Nanobody variants against RsfS

The target is ribosomal silencing factor RsfS from Methylohalomonas lacus: MTHNEMLTSTIVTALDDMKAIDVQVLDVSEITSFTDTMIIASGRSDVQVKALANGVVAAVKEQGIQPIGVEGVPSEWILVDLGDAVAHIMHPTARAYYQLEKLWSGDLSMPEDSIQESARH

The starting nanobody, numbered sequentially rather than by an antibody scheme, is: EVQLVESGGGLVQPGGSLRLSCAASGFTSRFYSMAWFRQAPGKEREGVSGIIPVFGKTYYADSVKGRFTISSDNAKNTVYLQMNSLRPEDTAVYYCARHNLLSRRLLDPTDYAYWGKGTLVTVSS

All structures and effects on binding here are computed estimates, not measurements.

1. Arg104Ile replaces a CDR3 arginine that forms a salt bridge with target Glu76, lies against Tyr97 and Tyr98, and hydrogen-bonds to Tyr98. For this variant, the predicted strength of binding stays about the same. The binder repositions, with Ile104 against target Tyr98 and Met110 and binder Leu107 against target Ile115. Nonpolar contact may offset the lost polar bonds. The starting sequence remains the working design.

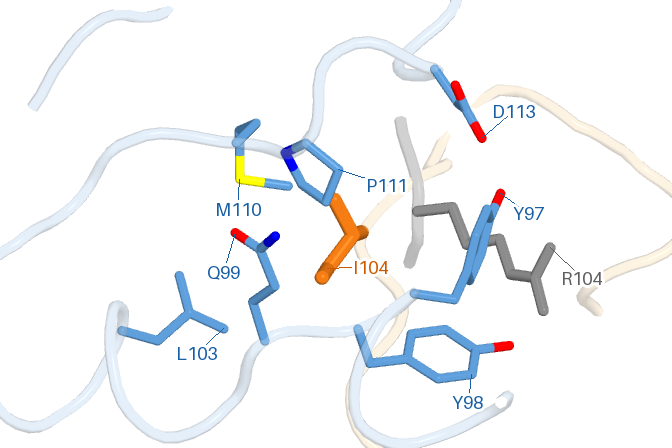
Arg104Ile near target Tyr97, Tyr98 and Met110, with the old side chain gray, the new one orange and target residues blue. In every panel, a dashed line is a polar contact in that particular model; the text follows the consensus of the predictions, so the two can differ.

2. Leu102Pro + Arg104Ile pairs the same substitution with one at a CDR3 leucine touching target Trp77, Tyr98 and Leu103. Taken together, they appear to favor binding in the prediction. In an altered pose, Pro102 rests on target Trp77, Ile104 only grazes Tyr98, and binder Asn100 reaches target Glu71. Since Arg104Ile alone was neutral, the proline probably makes the difference, perhaps by stiffening the loop. Both enter the working design.

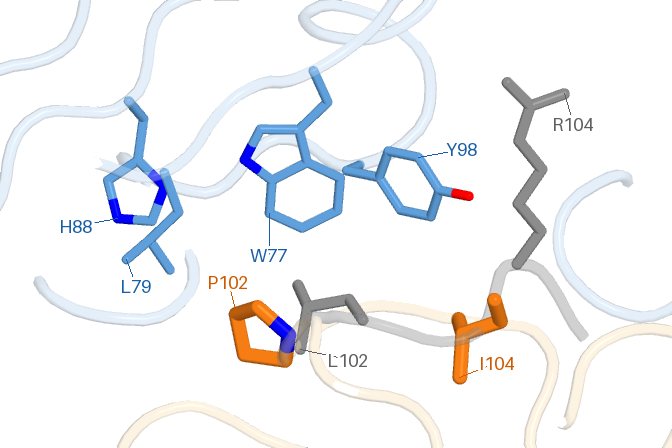
Leu102Pro + Arg104Ile near target Trp77, Leu79 and Tyr98, with the old binder laid onto the new pose.

3. Phe55Arg + Tyr59Phe + Arg105Ile alters both CDR2 and CDR3. Phe55 lies against target helix residues Leu100, Leu103 and Trp104, Tyr59 has no steady partner, and Arg105 brushes target Tyr97. Predicted affinity improves over the working design. As the binder resettles, Arg55 contacts target Ile31, Leu103 and Trp104 and hydrogen-bonds to the Leu103 backbone. Phe59 meets target Met110 and Glu112, and Ile105 meets Tyr97 and Tyr98. Arginine may suit position 55 by combining a long nonpolar stem with a donor tip, though its share is not isolated. All three carry forward.

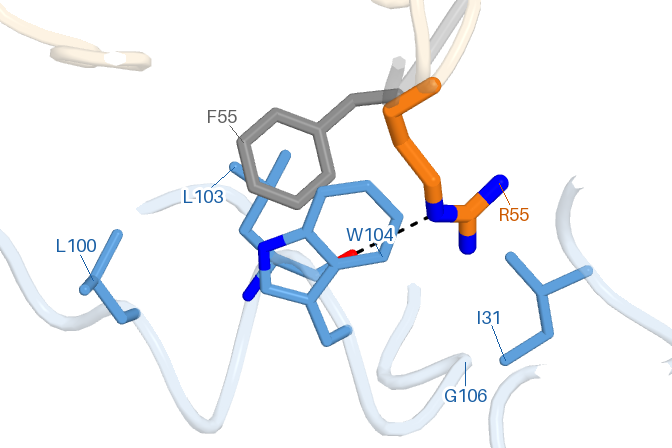
Phe55Arg among target Ile31, Leu100, Leu103 and Trp104.

4. Arg30Glu + Val54Tyr + Asp108Tyr touches all three CDRs. Arg30 forms a salt bridge with target Asp81 and hydrogen-bonds to the backbones of Phe34 and Gly83. Val54 bonds through its backbone to target Thr32 and touches Phe34 and Trp104, while Asp108 skims target Arg120. The predicted outcome against the working design is a large loss, with no reliable placement of the binder. Glu30 would plausibly repel target Asp81, and Tyr54 may be too bulky. None is kept.

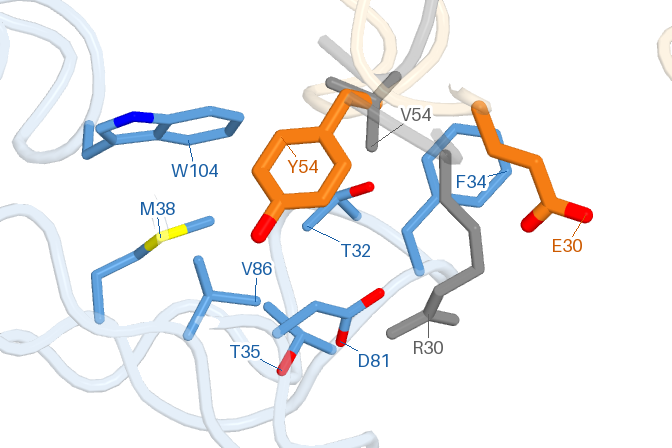
Val54Tyr and Arg30Glu near target Thr32, Phe34, Asp81 and Trp104.

5. Arg30Tyr + Phe31Tyr + Phe59Tyr replaces that same arginine, the neighboring phenylalanine seated among target Phe34, Thr35, Met38, Leu79, Asp81 and Val86, and the phenylalanine beside target Met110 and Glu112. In this binder, the combination sharply reduces predicted binding and is dropped. Tyr30 keeps only a contact with target Phe34. Tyr31 hydrogen-bonds to the Phe34 backbone but leaves Thr35 and Met38, and Tyr59 bonds to target Glu112. These new bonds seem not to repay the lost salt bridge and nonpolar contact.

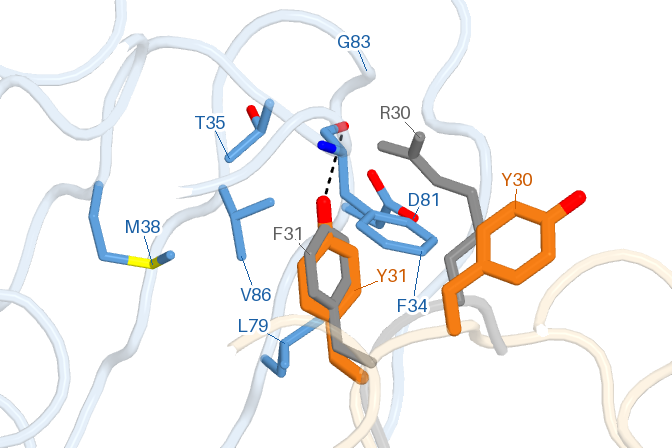
Phe31Tyr and Arg30Tyr near target Phe34, Met38, Asp81 and Val86.

6. Asn100Ile + Pro102Gly changes CDR3 where it meets the target's strands, Asn100 at Glu71 and Pro102 at Trp77 and Leu79. For this variant, the predicted strength of binding shrinks greatly. The binder moves, and Ile100 spreads over target Glu71, Val73 and Trp77, but Gly102 only grazes Leu103 and Trp104. Binder Phe31, Arg55 and Phe59 lose target Met38, Leu103 and Met110, respectively. A more flexible loop may unsettle the whole interface. The working design stands.

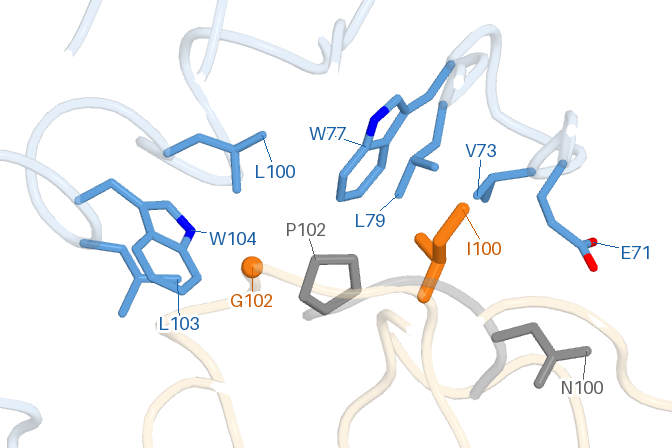
Pro102Gly and Asn100Ile near target Glu71, Val73, Trp77 and Leu79.

7. Phe59Tyr + Leu101His + Ile104Val alters residues touching target Met110 and Glu112 (Phe59), Glu71, Trp77 and Leu79 (Leu101), and Tyr98, Leu103, Met110 and Pro111 (Ile104). Together they appear to disfavor binding in the model and are not retained. Tyr59 makes only glancing contacts, His101 loses target Glu71, and Val104 trades Pro111 for Gln99. Binder Pro102 also leaves target Leu79, and Ile105 leaves target Tyr98. More polar or smaller side chains may fit these nonpolar surfaces less snugly.

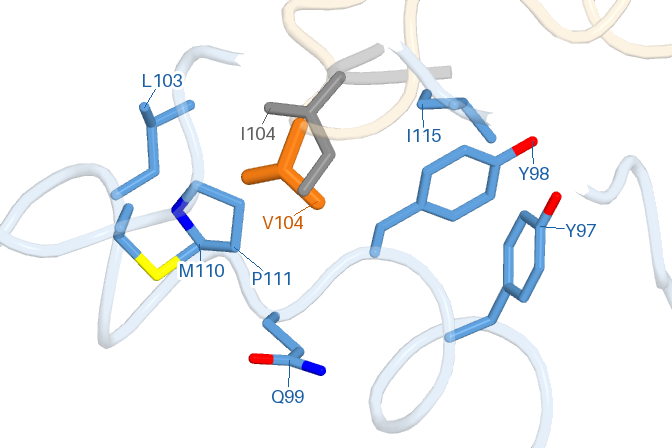
Ile104Val near target Tyr98, Gln99, Leu103 and Met110.

8. Arg55Tyr + Leu101Ser + Asp111Gly replaces the arginine bonded to the target Leu103 backbone, the leucine over target Trp77 and Leu79, and a CDR3 aspartate brushing target Tyr97 and Tyr98. Predicted affinity falls far below that of the working design, which stays. No dependable complex emerges, so the cause is uncertain. Tyrosine may not reproduce the arginine's bond, and serine would cover little of the hydrophobic strand surface.

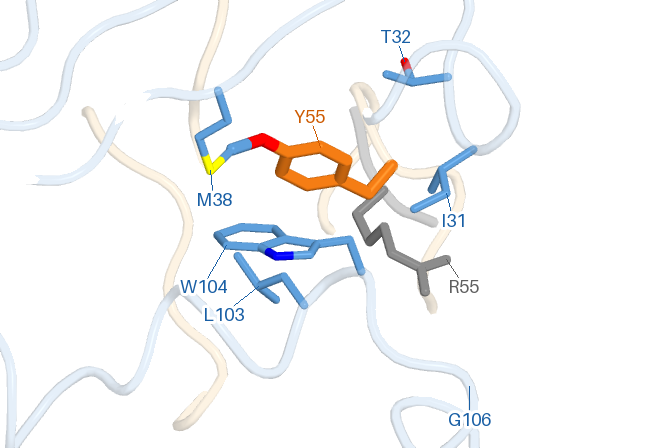
Arg55Tyr near target Ile31, Leu103 and Trp104.

9. Arg55Phe + Phe59Tyr + Pro102Ile again changes the residues at target Leu103, at Met110 and Glu112, and at Trp77 and Leu79, respectively. Against the working design, the computed result is a heavy loss, and the variant is set aside. Phe55 keeps the arginine's neighbors but not its hydrogen bond. Tyr59 touches only target Pro111, Ile102 moves to target Leu100, and binder Phe31 loses target Met38. The missing bond and the missing proline are both plausible causes.

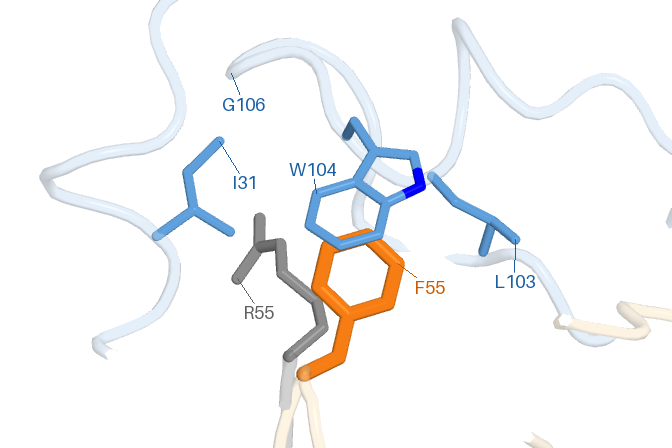
Arg55Phe near target Ile31, Leu103, Trp104 and Gly106.

10. Phe59Arg changes only the CDR2 residue lying against target Met110 and Glu112. In this binder, it boosts predicted binding and joins the working design. Arg59 touches Glu112, and binder Lys57 gains a hydrogen bond to the target Met110 backbone. Binder Leu101 and Ile104 also reach target Gly72 and Gln99, respectively. A positive charge may suit this acidic stretch, although no salt bridge is modelled and the benefit could be indirect.

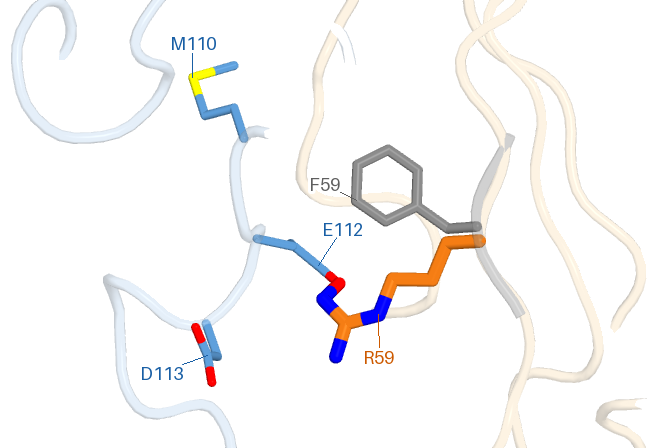
Phe59Arg near target Met110, Glu112 and Asp113.

11. Ser29Asn + Arg59Lys + Ser103Phe replaces a CDR1 serine at target Glu71, the arginine at Glu112, and a CDR3 serine at Tyr98. For this variant, the predicted strength of binding drops steeply, and the binder finds no trustworthy pose. Lysine preserves the charge, so crowding by Phe103 is a reasonable suspect, but no contacts are available to confirm it. The working design is unchanged.

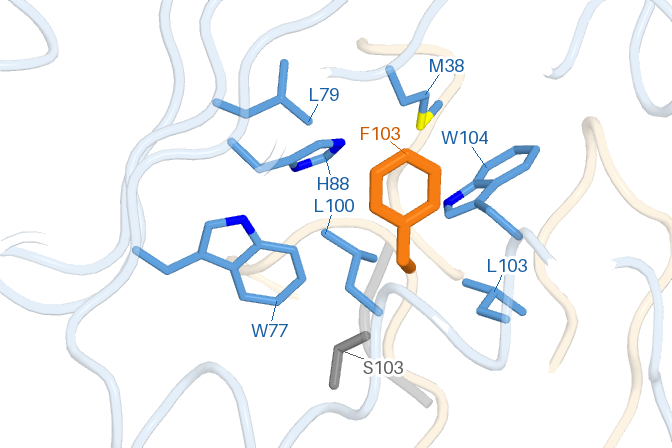
Ser103Phe near target Trp77, Leu79 and Leu100, with the variant laid onto the earlier design's pose.

12. Leu101Ala + Ser103Arg + Leu107Ile lies wholly in CDR3. Leu101 covers target Glu71, Gly72, Trp77 and Leu79, Ser103 touches Tyr98, and Leu107 has no steady partner. As a set, these appear to disfavor binding strongly in the prediction and are discarded. Again the binder cannot be placed with confidence. Shrinking position 101 and enlarging position 103 both echo earlier losses, and either could be responsible.

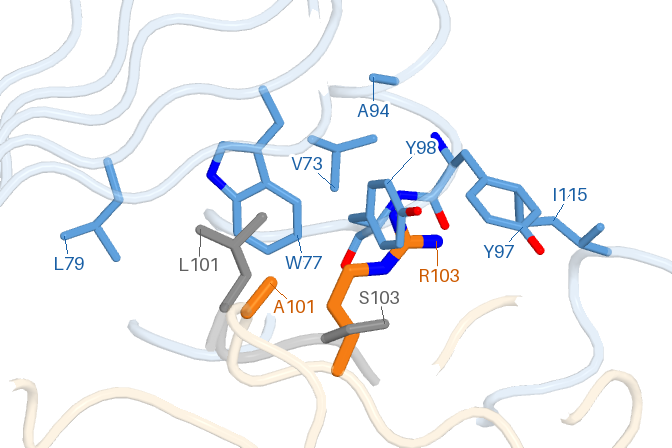
Leu101Ala and Ser103Arg near target Trp77, Leu79 and Tyr98, with the variant laid onto the earlier design's pose.

13. Ile105Arg restores the starting residue where isoleucine rests on target Tyr97 and Tyr98. Predicted affinity stays about level with the working design, which keeps Ile105. Arg105 holds both tyrosines and adds a hydrogen bond to the Tyr97 backbone. Binder Lys57 and Ile104 reach target Leu108 and Ile115, respectively, and binder Asp111 bonds to target Tyr98. The added contacts bring no clear benefit, and either side chain seems able to cover the rings.

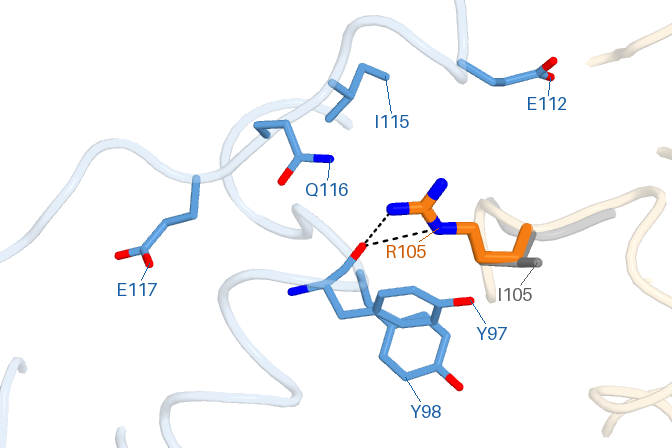
Ile105Arg near target Tyr97, Tyr98 and Ile115.

14. Lys57Ile + Thr110Leu + Asp111Tyr replaces the CDR2 lysine bonded to the target Met110 backbone, a CDR3 threonine without steady contact, and the aspartate skimming target Tyr98. The computed outcome relative to the working design is a large loss, so none carries forward. Ile57 touches target Leu108, Tyr111 touches Tyr98, and Leu110 stays unengaged. The binder shifts, pulling its Pro102 off target Trp77 and Leu79 and its Arg55 off target Leu108. Those losses probably outweigh the new contacts.

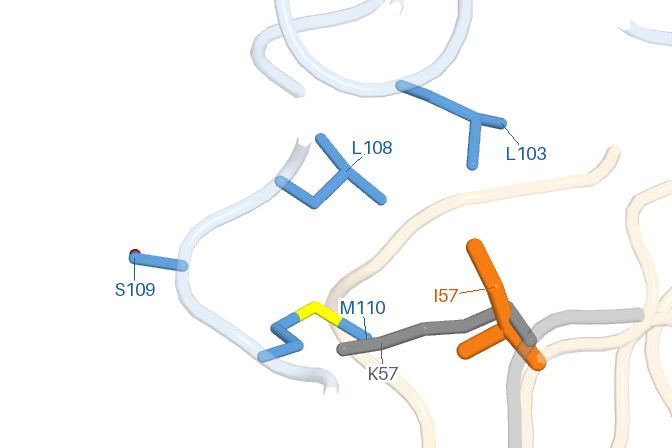
Lys57Ile near target Leu103, Leu108 and Met110.

15. Arg55Leu + Ser103Ile changes the serine at target Tyr98 and the arginine that now spans target Ile31, Leu103, Trp104, Gly106 and Leu108 while bonding to the Leu103 backbone. In this binder, the pair greatly reduces predicted binding and is dropped. Leu55 keeps only target Leu103 and Trp104, without the bond, while Ile103 adds Trp77. In the displaced pose, binder Phe31, Lys57 and Ile104 lose target Met38, Met110 and Leu103, respectively. Lost reach at 55 or added bulk at 103 could explain it.

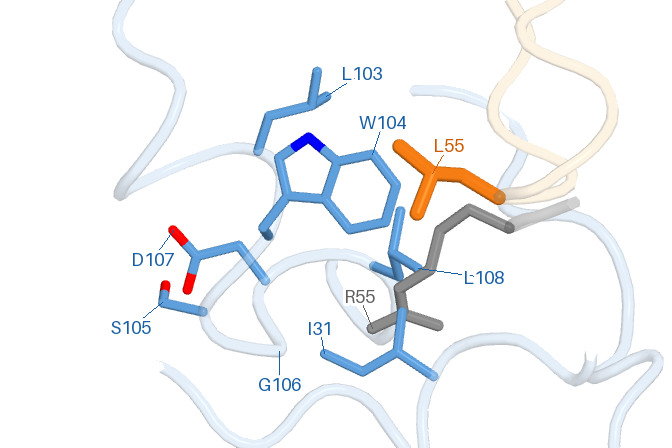
Arg55Leu near target Ile31, Leu103, Trp104 and Leu108.

16. Lys57Phe + Arg59Phe + Ile105Arg alters the residues at the target Met110 backbone, at Glu112, and at Tyr97 and Tyr98, respectively. For this variant, the predicted strength of binding grows, and it becomes the working design. Phe57 nestles among target Leu103, Leu108 and Ile115, and Phe59 touches Glu112 and Gln116. Arg105 keeps both tyrosines and hydrogen-bonds to the backbones of target Tyr97, Ser114 and Ile115. Binder Asp108 and Asp111 bond to target Tyr97 and Tyr98, respectively. Earlier, Arg105 alone was neutral and Phe59 trailed arginine, so Phe57 filling a hydrophobic patch is the likeliest driver, though the three may cooperate.

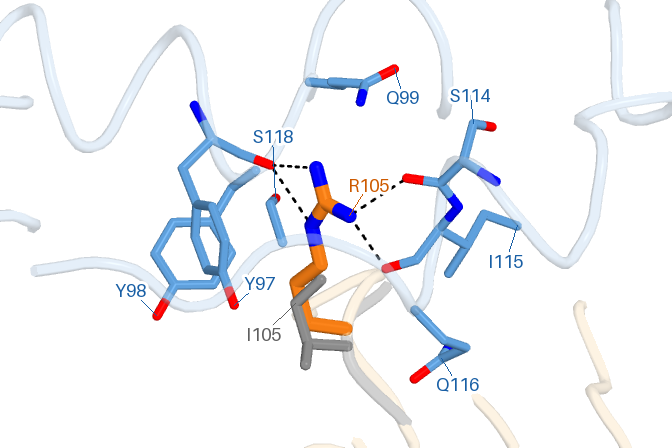
Ile105Arg near target Tyr97, Tyr98, Ser114 and Ile115.

The best design has a confidently modelled interface and is predicted to bind far better than the start. It carries Phe55Arg + Lys57Phe + Tyr59Phe + Leu102Pro + Arg104Ile: EVQLVESGGGLVQPGGSLRLSCAASGFTSRFYSMAWFRQAPGKEREGVSGIIPVRGFTFYADSVKGRFTISSDNAKNTVYLQMNSLRPEDTAVYYCARHNLPSIRLLDPTDYAYWGKGTLVTVSS

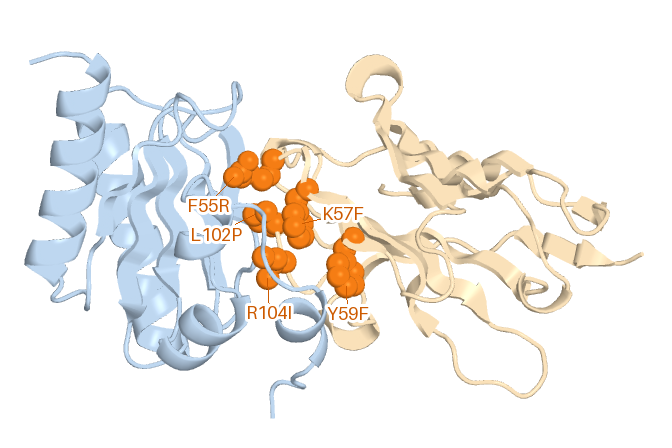
The final complex, with the target pale blue, the binder pale orange and side chains that differ from the start as orange spheres.

The predictions favor a binder that covers the target's hydrophobic strand and helix surfaces and ties down their edges with polar bonds. In CDR1, that means Arg30 against target Asp81, and Phe31 over Met38, Leu79 and Val86. In CDR2, they favor a compact Val54 by target Phe34, Arg55 reaching the Leu103 backbone, and an aromatic residue at 57 among Leu103, Leu108 and Ile115. Position 59, by target Glu112, accepts arginine or, alongside Phe57 and Arg105, phenylalanine. In CDR3, they favor Leu101 and a rigid Pro102 over target Trp77 and Leu79, with a small residue at 103. Positions 104 and 105, by target Tyr98, tolerate either isoleucine or arginine.

The predictions argue against replacing binder Arg30, Arg55 or Pro102, making 101 smaller or more polar, enlarging 103, or returning to tyrosine at 59. Each of those changes came with other substitutions, so these cautions rest on patterns across variants rather than on isolated effects.